A tyrosine, the only aromatic residue in the site, sits between charged side chains and a largely hydrophobic helical surface on this peptidase from Pseudomonas. The binder is an antibody Fv. All structures and outcomes here are computed rather than measured, with each change in binding reflecting how a structure prediction model rates that variant's interface.

Target: MALNKSTQELKKHLKGTATNLETTADEILKLASQMKEVDVTAVLQMVNRLYSDADQLKAYADEVRAKRIVRAKLP

Starting design: VH: QVELVQSGAEVKKPGESLKISCKGSGYTSRLNFIGWVRQAPGKGLEWMGEILLILSQTEYSPSFQGQVTISADKSISTAYLQWSSLKASDTAMYYCARLDVQLSAWKYWGQGTLVTVSS VL: DIALTQPASVSGSPGQSITISCTGTSSDVGGLKYLSWYQQHPGKAPKLMIYEDSKRLSGVSNRFSGSKSGNTASLTISGLQAEDEADYYCSSIKSLFQRAVFGGGTKLTVL

A model of the two together, with the target as the first chain:
């Protein structure tokens, strides 16, 4: 059976948020690369957390697509 | 295991072009910094530059800026080192290495690619 | 821009201790950063031994120890063995996009 509209919107939002996290991580790397002095390890750990969270949100979106996560239809 | 596998040895003439490769596997992070290191026969290690695969963003040693091109194809986890016109002085062993971001050190090394440039 | 100076060679007898120095240029604010040591046997790729100045990589013998003070780092190898005969390189990293530098290398001979 096809996903209901509310569940399709949940999938879209999960993917959208994941993309925003990835874009933010990319921008942090680019800004930090232009700095003369930066805590390299701290920046890379922070960016790695953002990518990891984006991957988790994409995994949730896959579960929504596979109907393991659903949102109830609104009346 | 992280593993870096480099392309095979090359024998070239001055003026020829060359592109060598470094293919990685076993990465646990998207933050893959791949550096290139030259070692001329009987000489020390020289850092040439690096690329962050996810951004395709490069940095070069001043000594190698404009002398080589570092590039990548992130879809196959591969970095490249390229010359448009080889010189005899380019004869060397070329290593790729991957930074371990937790250690801030080049933990993983390819097996090396021997490039011989002679008339 | 940084340069790392190492002695060209050092030697020792089996069972002795030796120290290899690595000195950075005077322009480093706060001293050398992310100092690491590599061992290279002939015909082999370099192998990471020490990272963050003094931390041993897992599997590296405790005979290898690193230290750093300001712009000078040291690798000490105790209980020298024949297999320790190799070239040793220090390396430092200063920025996010890894403006790494290697020292000139030190050939260790075990007599």
């Amino acid at each position: 059976m096809a996903l209901n509209k509310s569940t399709q919107e949940l999938k879209k939002h999960l993917k959208g948020t994941a993309t925003n996290l990835e874009t933010t991580a990319d921008e942090i790397l680019k800004l930090a690369s232009q700095m003369k002095e930066v805590d390299v390890t701290a920046v890379l750990q922070m960016v790695n957390r953002l990518y990891s969270d984006a991957d988790q949100l994409k995994a949730y979106a896959d579960e929504v697509r596979a109907k393991r996560i659903v949102r109830a239809k609104l009346p | 295991q992280v593993e870096l596998v480099q392309s095979g040895a090359e024998v070239k003439k001055p003026g020829e072009s060359l592109k060598i490769s470094c293919k990685g596997s076993g990465y646990t992070s998207r933050l893959n910094f791949i550096g290139w290191v030259r070692q001329a026969p009987g000489k020390g290690l020289e850092w040439m530059g690096e690329i962050l695969l996810i951004l395709s963003q490069t940095e070069y040693s001043p000594s190698f800026q404009g002398q080589v091109t570092i590039s990548a194809d992130k879809s196959i986890s591969t970095a490249y080192l390229q010359w448009s016109s080889l010189k005899a002085s380019d004869t060397a062993m070329y290593y790729c290495a991957r930074l371990d971001v937790q250690l801030s050190a080049w933990k993983y090394w390819g097996q090396g690619t021997l490039v011989t440039v002679s008339s | 821009d940084i340069a790392l100076t190492q002695p060209a060679s050092v030697s020792g007898s089996p069972g002795q201790s030796i120290t290899i120095s690595c000195t950075g240029t005077s322009s480093d604010v706060g001293g050398l950063k992310y100092l690491s040591w590599y061992q290279q046997h002939p015909g082999k790729a370099p192998k990471l031994m020490i990272y963050e100045d003094s931390k041993r990589l897992s599997g590296v013998s405790n005979r290898f120890s690193g230290s750093k003070s300001g712009n000078t780092a040291s690798l000490t190898i105790s209980g020298l063995q024949a297999e320790d005969e190799a070239d040793y390189y220090c390396s430092s990293i200063k920025s996010l996009f890894q403006r790494a530098v290697f020292g000139g290398g030190t050939k260790l001979t075990v007599l």

Binder residues carry H: or L: for the heavy or light chain, target residues have no prefix, and numbering is sequential along each chain. At the start, H:R30 lies against that tyrosine, Y51, and pairs with E22 and D55. H:L31 covers L44, V47, N48 and Y51, while CDR-L3 rests around S33 and V40. Each candidate is made from the parent sequence, the best design so far.

The first candidate, L:L96G/L:Q98P in CDR-L3, is computed to be favorable. The leucine's packing against A32, S33, V40, V43 and L44 gives way to a backbone hydrogen bond between glycine and V38. Proline settles on V40 and T41, where glutamine only grazed the target, and H:Q57 gains a hydrogen bond to the S33 backbone. Losing the side chain may let the main chains approach, though neither mutation is tested alone. Both enter the parent sequence.

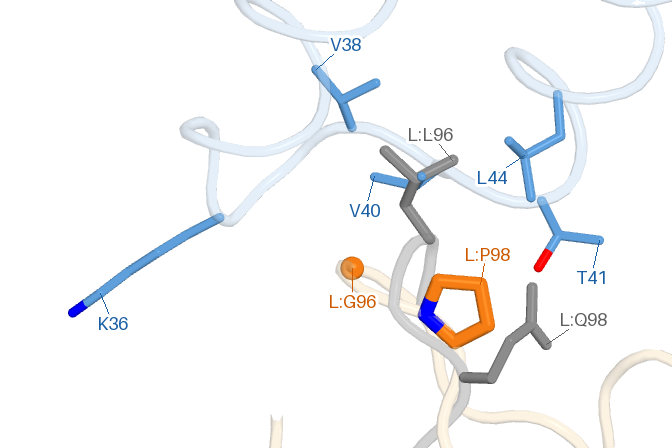
L:L96G/L:Q98P near V38, V40 and T41, with the old binder laid onto the new pose, old side chains gray, new ones orange and target residues blue. In every panel, a dashed line is a polar contact in that particular model; the text counts only contacts that most of the models share.

With H:R30I in CDR-H1, the modelled interaction gets much weaker. Arginine forms salt bridges with E22 and D55 and lies along Y51, despite the nearby positive charge of K58. The variant has no reliable pose, plausibly because a short, neutral side chain cannot hold the loop against these acids.

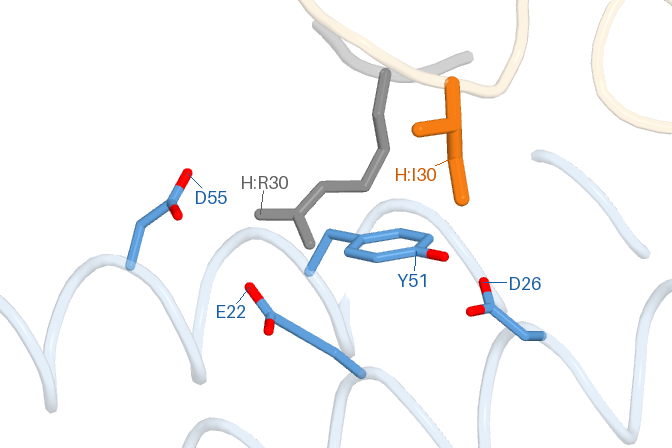
H:R30I with target residues E22, D26, Y51 and D55.

L:F97I in CDR-L3 is computed to be unfavorable. Phenylalanine only brushes S33 and V40, but isoleucine keeps no lasting contact, and the hydrogen bonds from H:Q57 to S33 and from L:G96 to V38 disappear. The ring may help seat the surrounding loops.

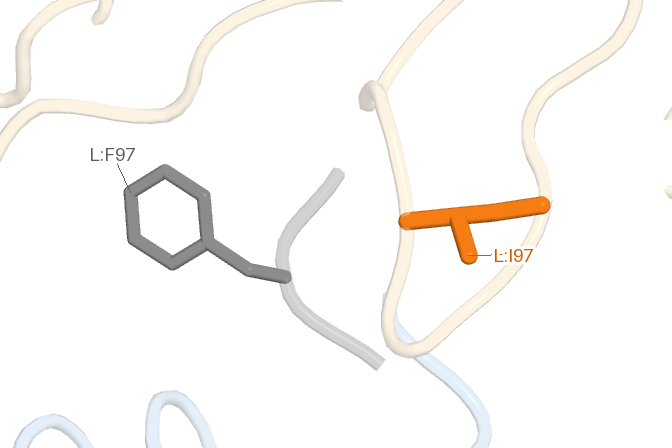
L:F97I, with the old binder laid onto the new pose.

The combination H:V101F/L:Y34V/L:I93H/L:F97I weakens the modelled interaction. In CDR-H3, H:F101 keeps valine's contact with L44 and gains a backbone hydrogen bond to Q45, but drops the packing on Q45 and N48. In CDR-L1, L:V34 lacks the hydroxyl and ring with which tyrosine engaged D39 and T41. L:H93 makes no stable contact, and L:I97 touches S33. The lost tyrosine is one plausible cost among several.

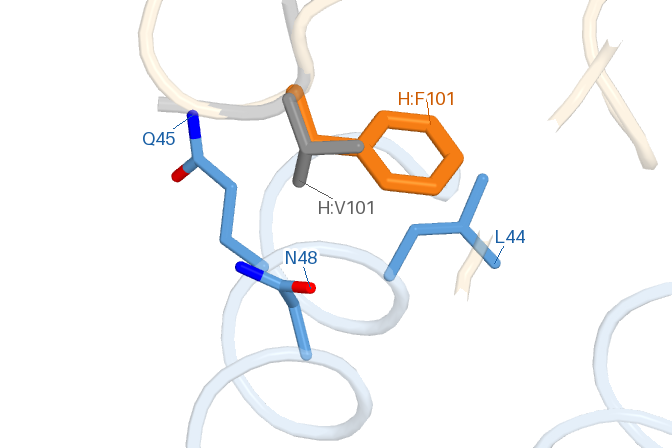
H:V101F with target residues L44, Q45 and N48.

H:W106F in CDR-H3 makes the modelled interaction much stronger. Neither ring has a persistent contact with the target, so the contacts do not explain the gain. The smaller ring might fit better within the antibody and influence how its loops sit. The mutation joins the parent sequence.

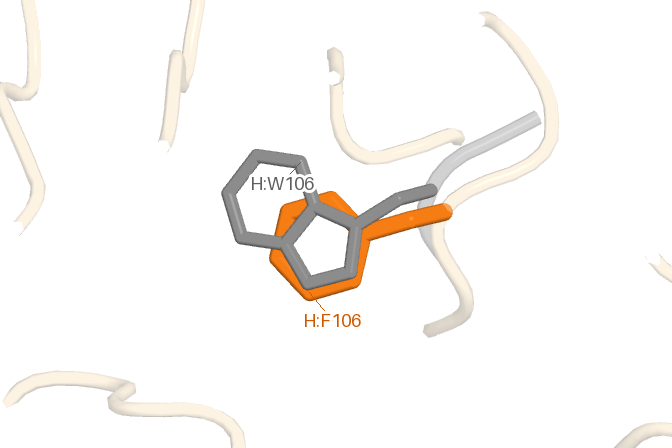
H:W106F, with no target residue near enough to draw.

L:S95G in CDR-L3 is computed to be unfavorable. Serine skims K36 and V38, and glycine is similarly peripheral. Nearby, L:G96 loses a backbone hydrogen bond that it makes to V40 in the parent sequence, and L:P98 slips off V40, although the heavy chain gains some contacts. Consecutive glycines may leave the loop too flexible.

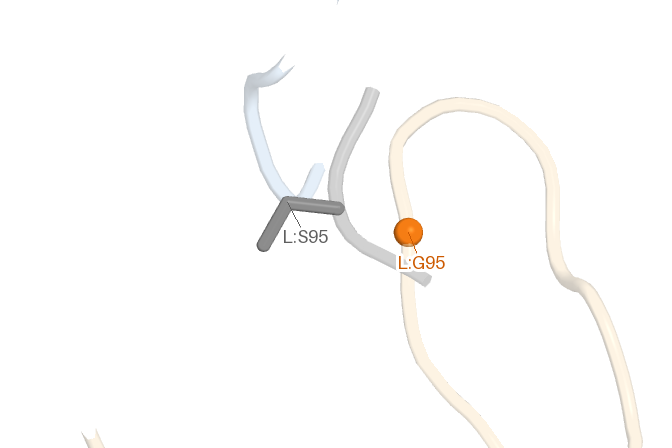
L:S95G, with no target residue near enough to draw.

For H:L52F/L:F97W, the modelled interaction gets weaker. In CDR-H2, leucine touches L29 and L44, whereas phenylalanine keeps only L29. Tryptophan extends L:F97's contact with S33 to A32 and V40, but the hydrogen bonds from H:Q57 to the S33 backbone and from L:G96 to V40 are lost. Enlarging both side chains together may crowd this surface.

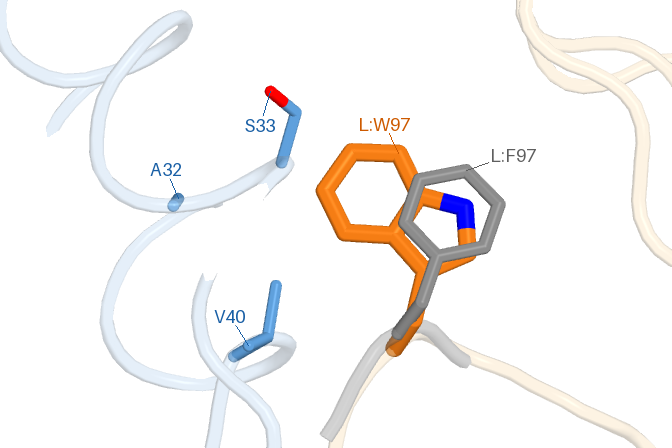
L:F97W with target residues A32, S33 and V40.

H:L31A/H:I54R/H:V101Y/L:G96I is computed to be strongly unfavorable. Alanine gives up leucine's packing across L44, V47, N48 and Y51, instead touching L29 and bonding to N48 through its backbone. L:I96 trades glycine's backbone hydrogen bonds for hydrophobic contacts. H:R54 stays on Y51 and adds a salt bridge to D26, while H:Y101 keeps valine's partners. The pose shifts and H:R30 loses E22, suggesting that the new contacts come at the expense of the overall fit.

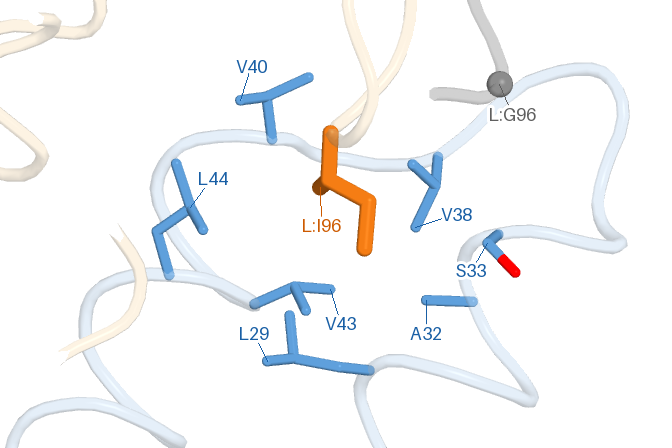
L:G96I near A32, V38, V40, V43 and L44, with the old binder laid onto the new pose.

With H:R30L/L:Y34Q/L:G96Y/L:P98N, the modelled interaction becomes far weaker. The replaced residues supplied the salt bridges to E22 and D55 and much of the hold on the stretch from V38 to T41. No dependable pose emerges, so new contacts cannot be assigned. Disturbing both ends of the interface probably leaves too little to orient the antibody.

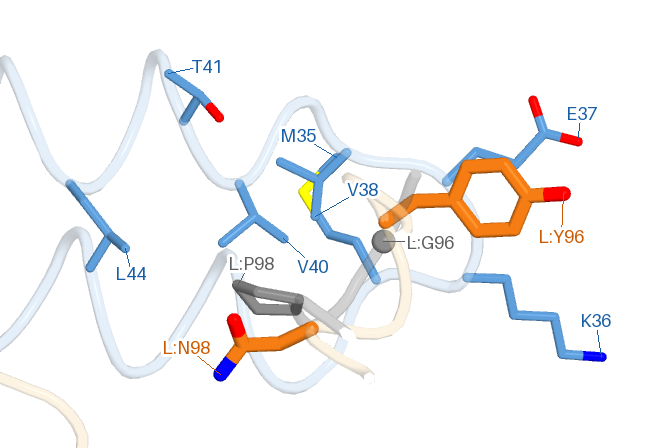
L:G96Y/L:P98N with target residues including V38, V40 and T41.

H:R30K/L:G96R is computed to be highly unfavorable. Lysine retains E22 and Y51 but not the salt bridge to D55, which suggests that arginine's broad guanidinium group spans the acids better than an amine does. L:R96 merely grazes K36 and V40, without glycine's backbone bonds to V38 and V40. Either mutation could account for the drop.

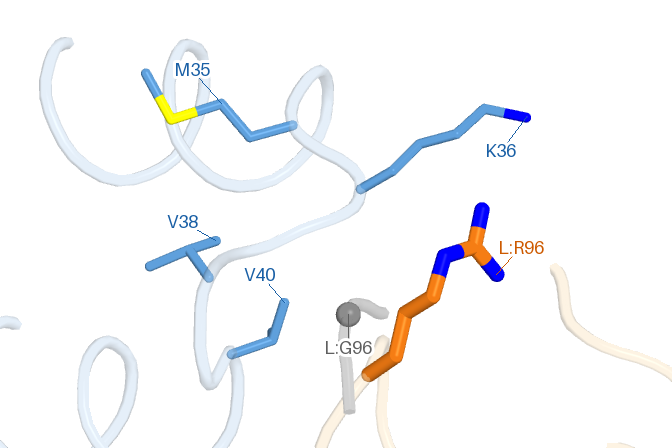
L:G96R with target residues M35, K36, V38 and V40.

The candidate H:R30G/H:S104R/L:G96M/L:F97Y greatly weakens the modelled interaction. In the parent sequence, H:R30 holds E22 and D55, H:S104 hydrogen-bonds to Q45, L:G96 pairs with the target backbone and L:F97 rests on S33. The variant cannot be placed with confidence. Removing the H:R30 side chain is a likely contributor, though it is not isolated here.

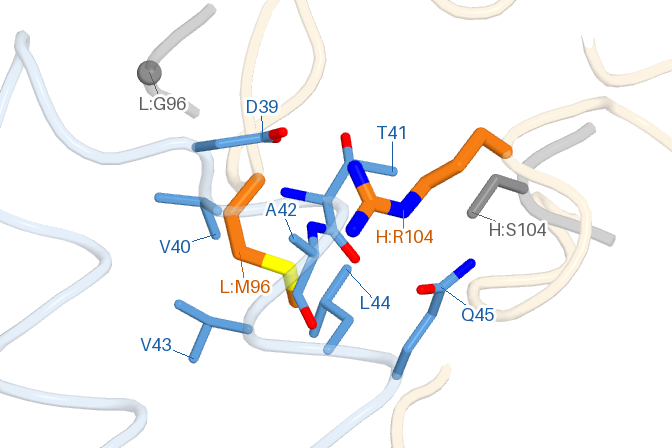
L:G96M/H:S104R near V40, T41, L44 and Q45, with the variant laid onto the earlier design's pose.

H:Q102S/L:F97I is computed to be unfavorable. Glutamine and serine in CDR-H3 each make only glancing contact with Q45, while isoleucine loses the ring's packing on S33. H:Q57 also loses a hydrogen bond to S33 and H:L52 leaves L29, although H:F33 gains V40 and L44. The result agrees with that of L:F97I alone.

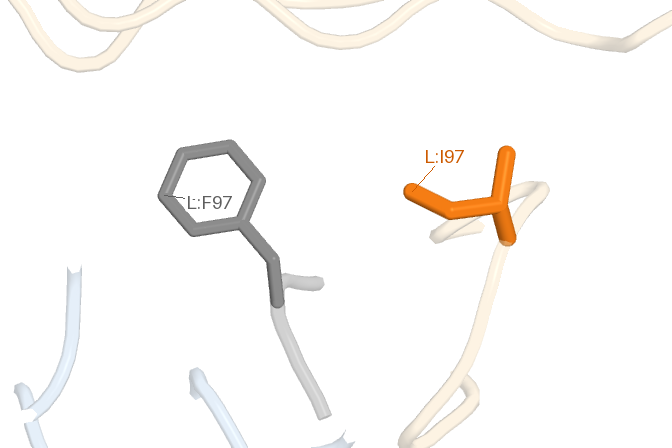
L:F97I, with the old binder superimposed on the new pose.

Under H:R30T/H:I54F, the modelled interaction gets much weaker. Both original residues lie against Y51, and the variant has no trustworthy pose to show whether phenylalanine could do the same. Threonine has neither the length nor the charge to replace the salt bridges to E22 and D55, which may be the larger problem.

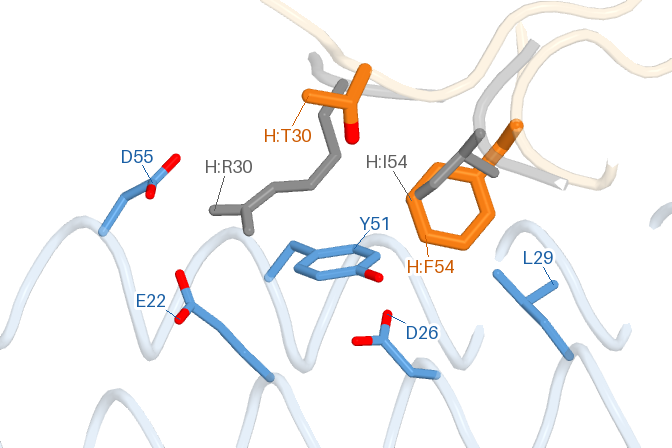
H:R30T/H:I54F with target residues including E22, Y51 and D55.

H:S29D/H:L31I/L:E52D/L:G96H is computed to be very unfavorable. In CDR-H1, aspartate touches N48 without serine's hydrogen bond, and isoleucine misses V47. In CDR-L2, the shorter acid loses a faint contact with Q45. Histidine keeps the backbone bond to V40 and adds a hydrogen bond to the M35 backbone, but loses V38. Several small mismatches may add up.

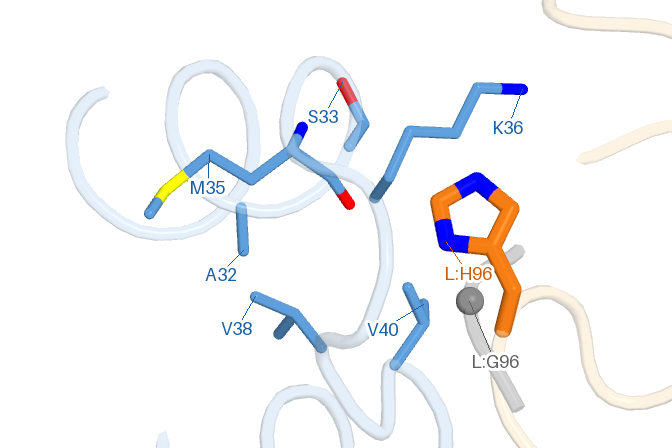
L:G96H with target residues including M35, V38 and V40.

H:R30V alone leaves the modelled interaction far weaker. Valine cannot reproduce arginine's salt bridges with E22 and D55, and no reliable pose is found. As with isoleucine, a hydrophobic side chain appears insufficient here, even beside Y51.

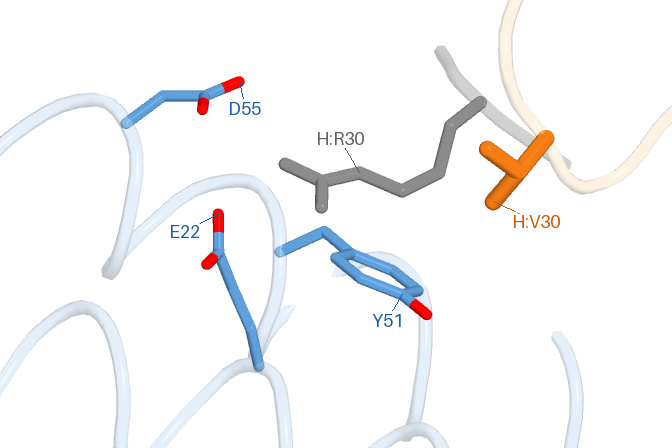
H:R30V with target residues E22, Y51 and D55.

With H:Q57R/L:D53G/L:I93L/L:F97W, the modelled interaction gets stronger. In CDR-H2, arginine keeps glutamine's hydrogen bond to the S33 backbone and packs against that residue. Tryptophan spreads beyond S33 to A32 and L44. L:L93 still only skims T41, and L:D53G stays clear of the target. H:L31 gains L29 and H:F33 gains L44, while L:G96 loses its bond to V40. Broader hydrophobic cover may help, but tryptophan was also in the unfavorable H:L52F/L:F97W, and no single mutation can be credited. All four enter the parent sequence.

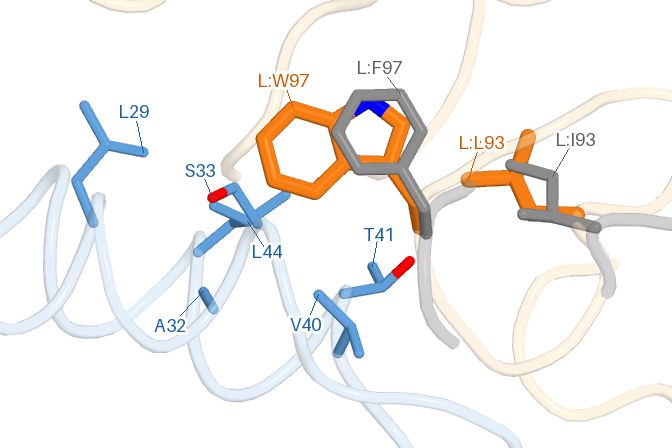
L:F97W/L:I93L with target residues including A32, S33, T41 and L44.

H:L55F/H:S104D is computed to be strongly unfavorable. In CDR-H2, phenylalanine keeps leucine's contact with L29 and adds K30. In CDR-H3, aspartate keeps the hydrogen bond to Q45 and adds T41. Elsewhere, packing is lost between H:L31 and L29, H:V101 and Q45, and L:Y34 and D39. The contacts do not readily explain so large a drop; extra bulk or an unpaired charge may contribute.

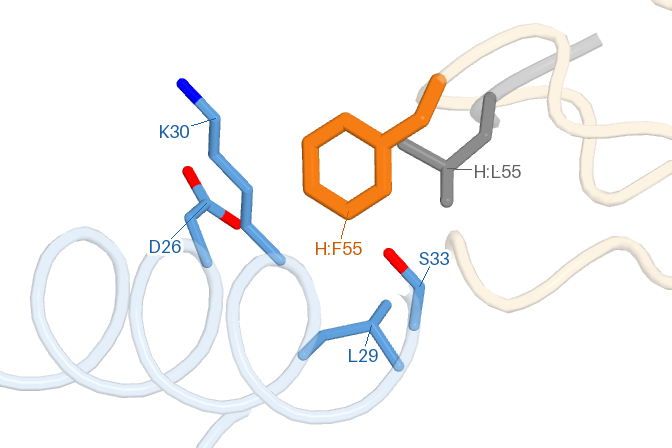
H:L55F with target residues D26, L29, K30 and S33.

The best design overall carries H:Q57R/H:W106F/L:D53G/L:I93L/L:L96G/L:F97W/L:Q98P. Its modelled interaction is much stronger than that of the starting design, and its interface is predicted with moderate confidence.

Final design: VH: QVELVQSGAEVKKPGESLKISCKGSGYTSRLNFIGWVRQAPGKGLEWMGEILLILSRTEYSPSFQGQVTISADKSISTAYLQWSSLKASDTAMYYCARLDVQLSAFKYWGQGTLVTVSS VL: DIALTQPASVSGSPGQSITISCTGTSSDVGGLKYLSWYQQHPGKAPKLMIYEGSKRLSGVSNRFSGSKSGNTASLTISGLQAEDEADYYCSSLKSGWPRAVFGGGTKLTVL

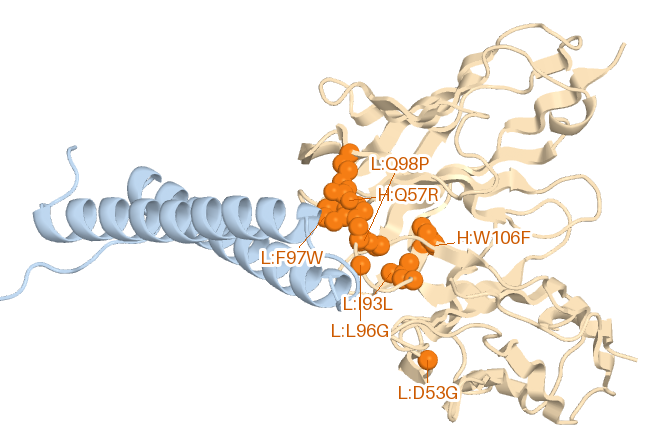
The whole final complex, with the target pale blue, the binder pale orange and side chains that differ from the start as orange spheres.

The predictions most clearly favor arginine at H:30, bridging E22 and D55 while lying on Y51. Every candidate that replaces it fares far worse, including one with lysine. Across the helical surface, the favored design places hydrophobic H:L31, H:F33, H:L55 and H:V101 over the patch formed by L29, L44 and V47. Small, neutral H:S29 and H:S104 hydrogen-bond to N48 and Q45, and H:R57 reaches the S33 backbone, though these positions change only in combinations, if at all.

On the light chain, the predictions favor L:K33 and L:Y34 beside D39, glycine at L:96 against the V38 backbone together with proline at L:98, and an aromatic ring at L:97 over S33. Away from direct contact, they prefer phenylalanine to tryptophan at H:106. They argue against short neutral residues at H:30, isoleucine at L:97, an extra glycine at L:95 and, on the evidence of combined mutations, bulky side chains at L:96.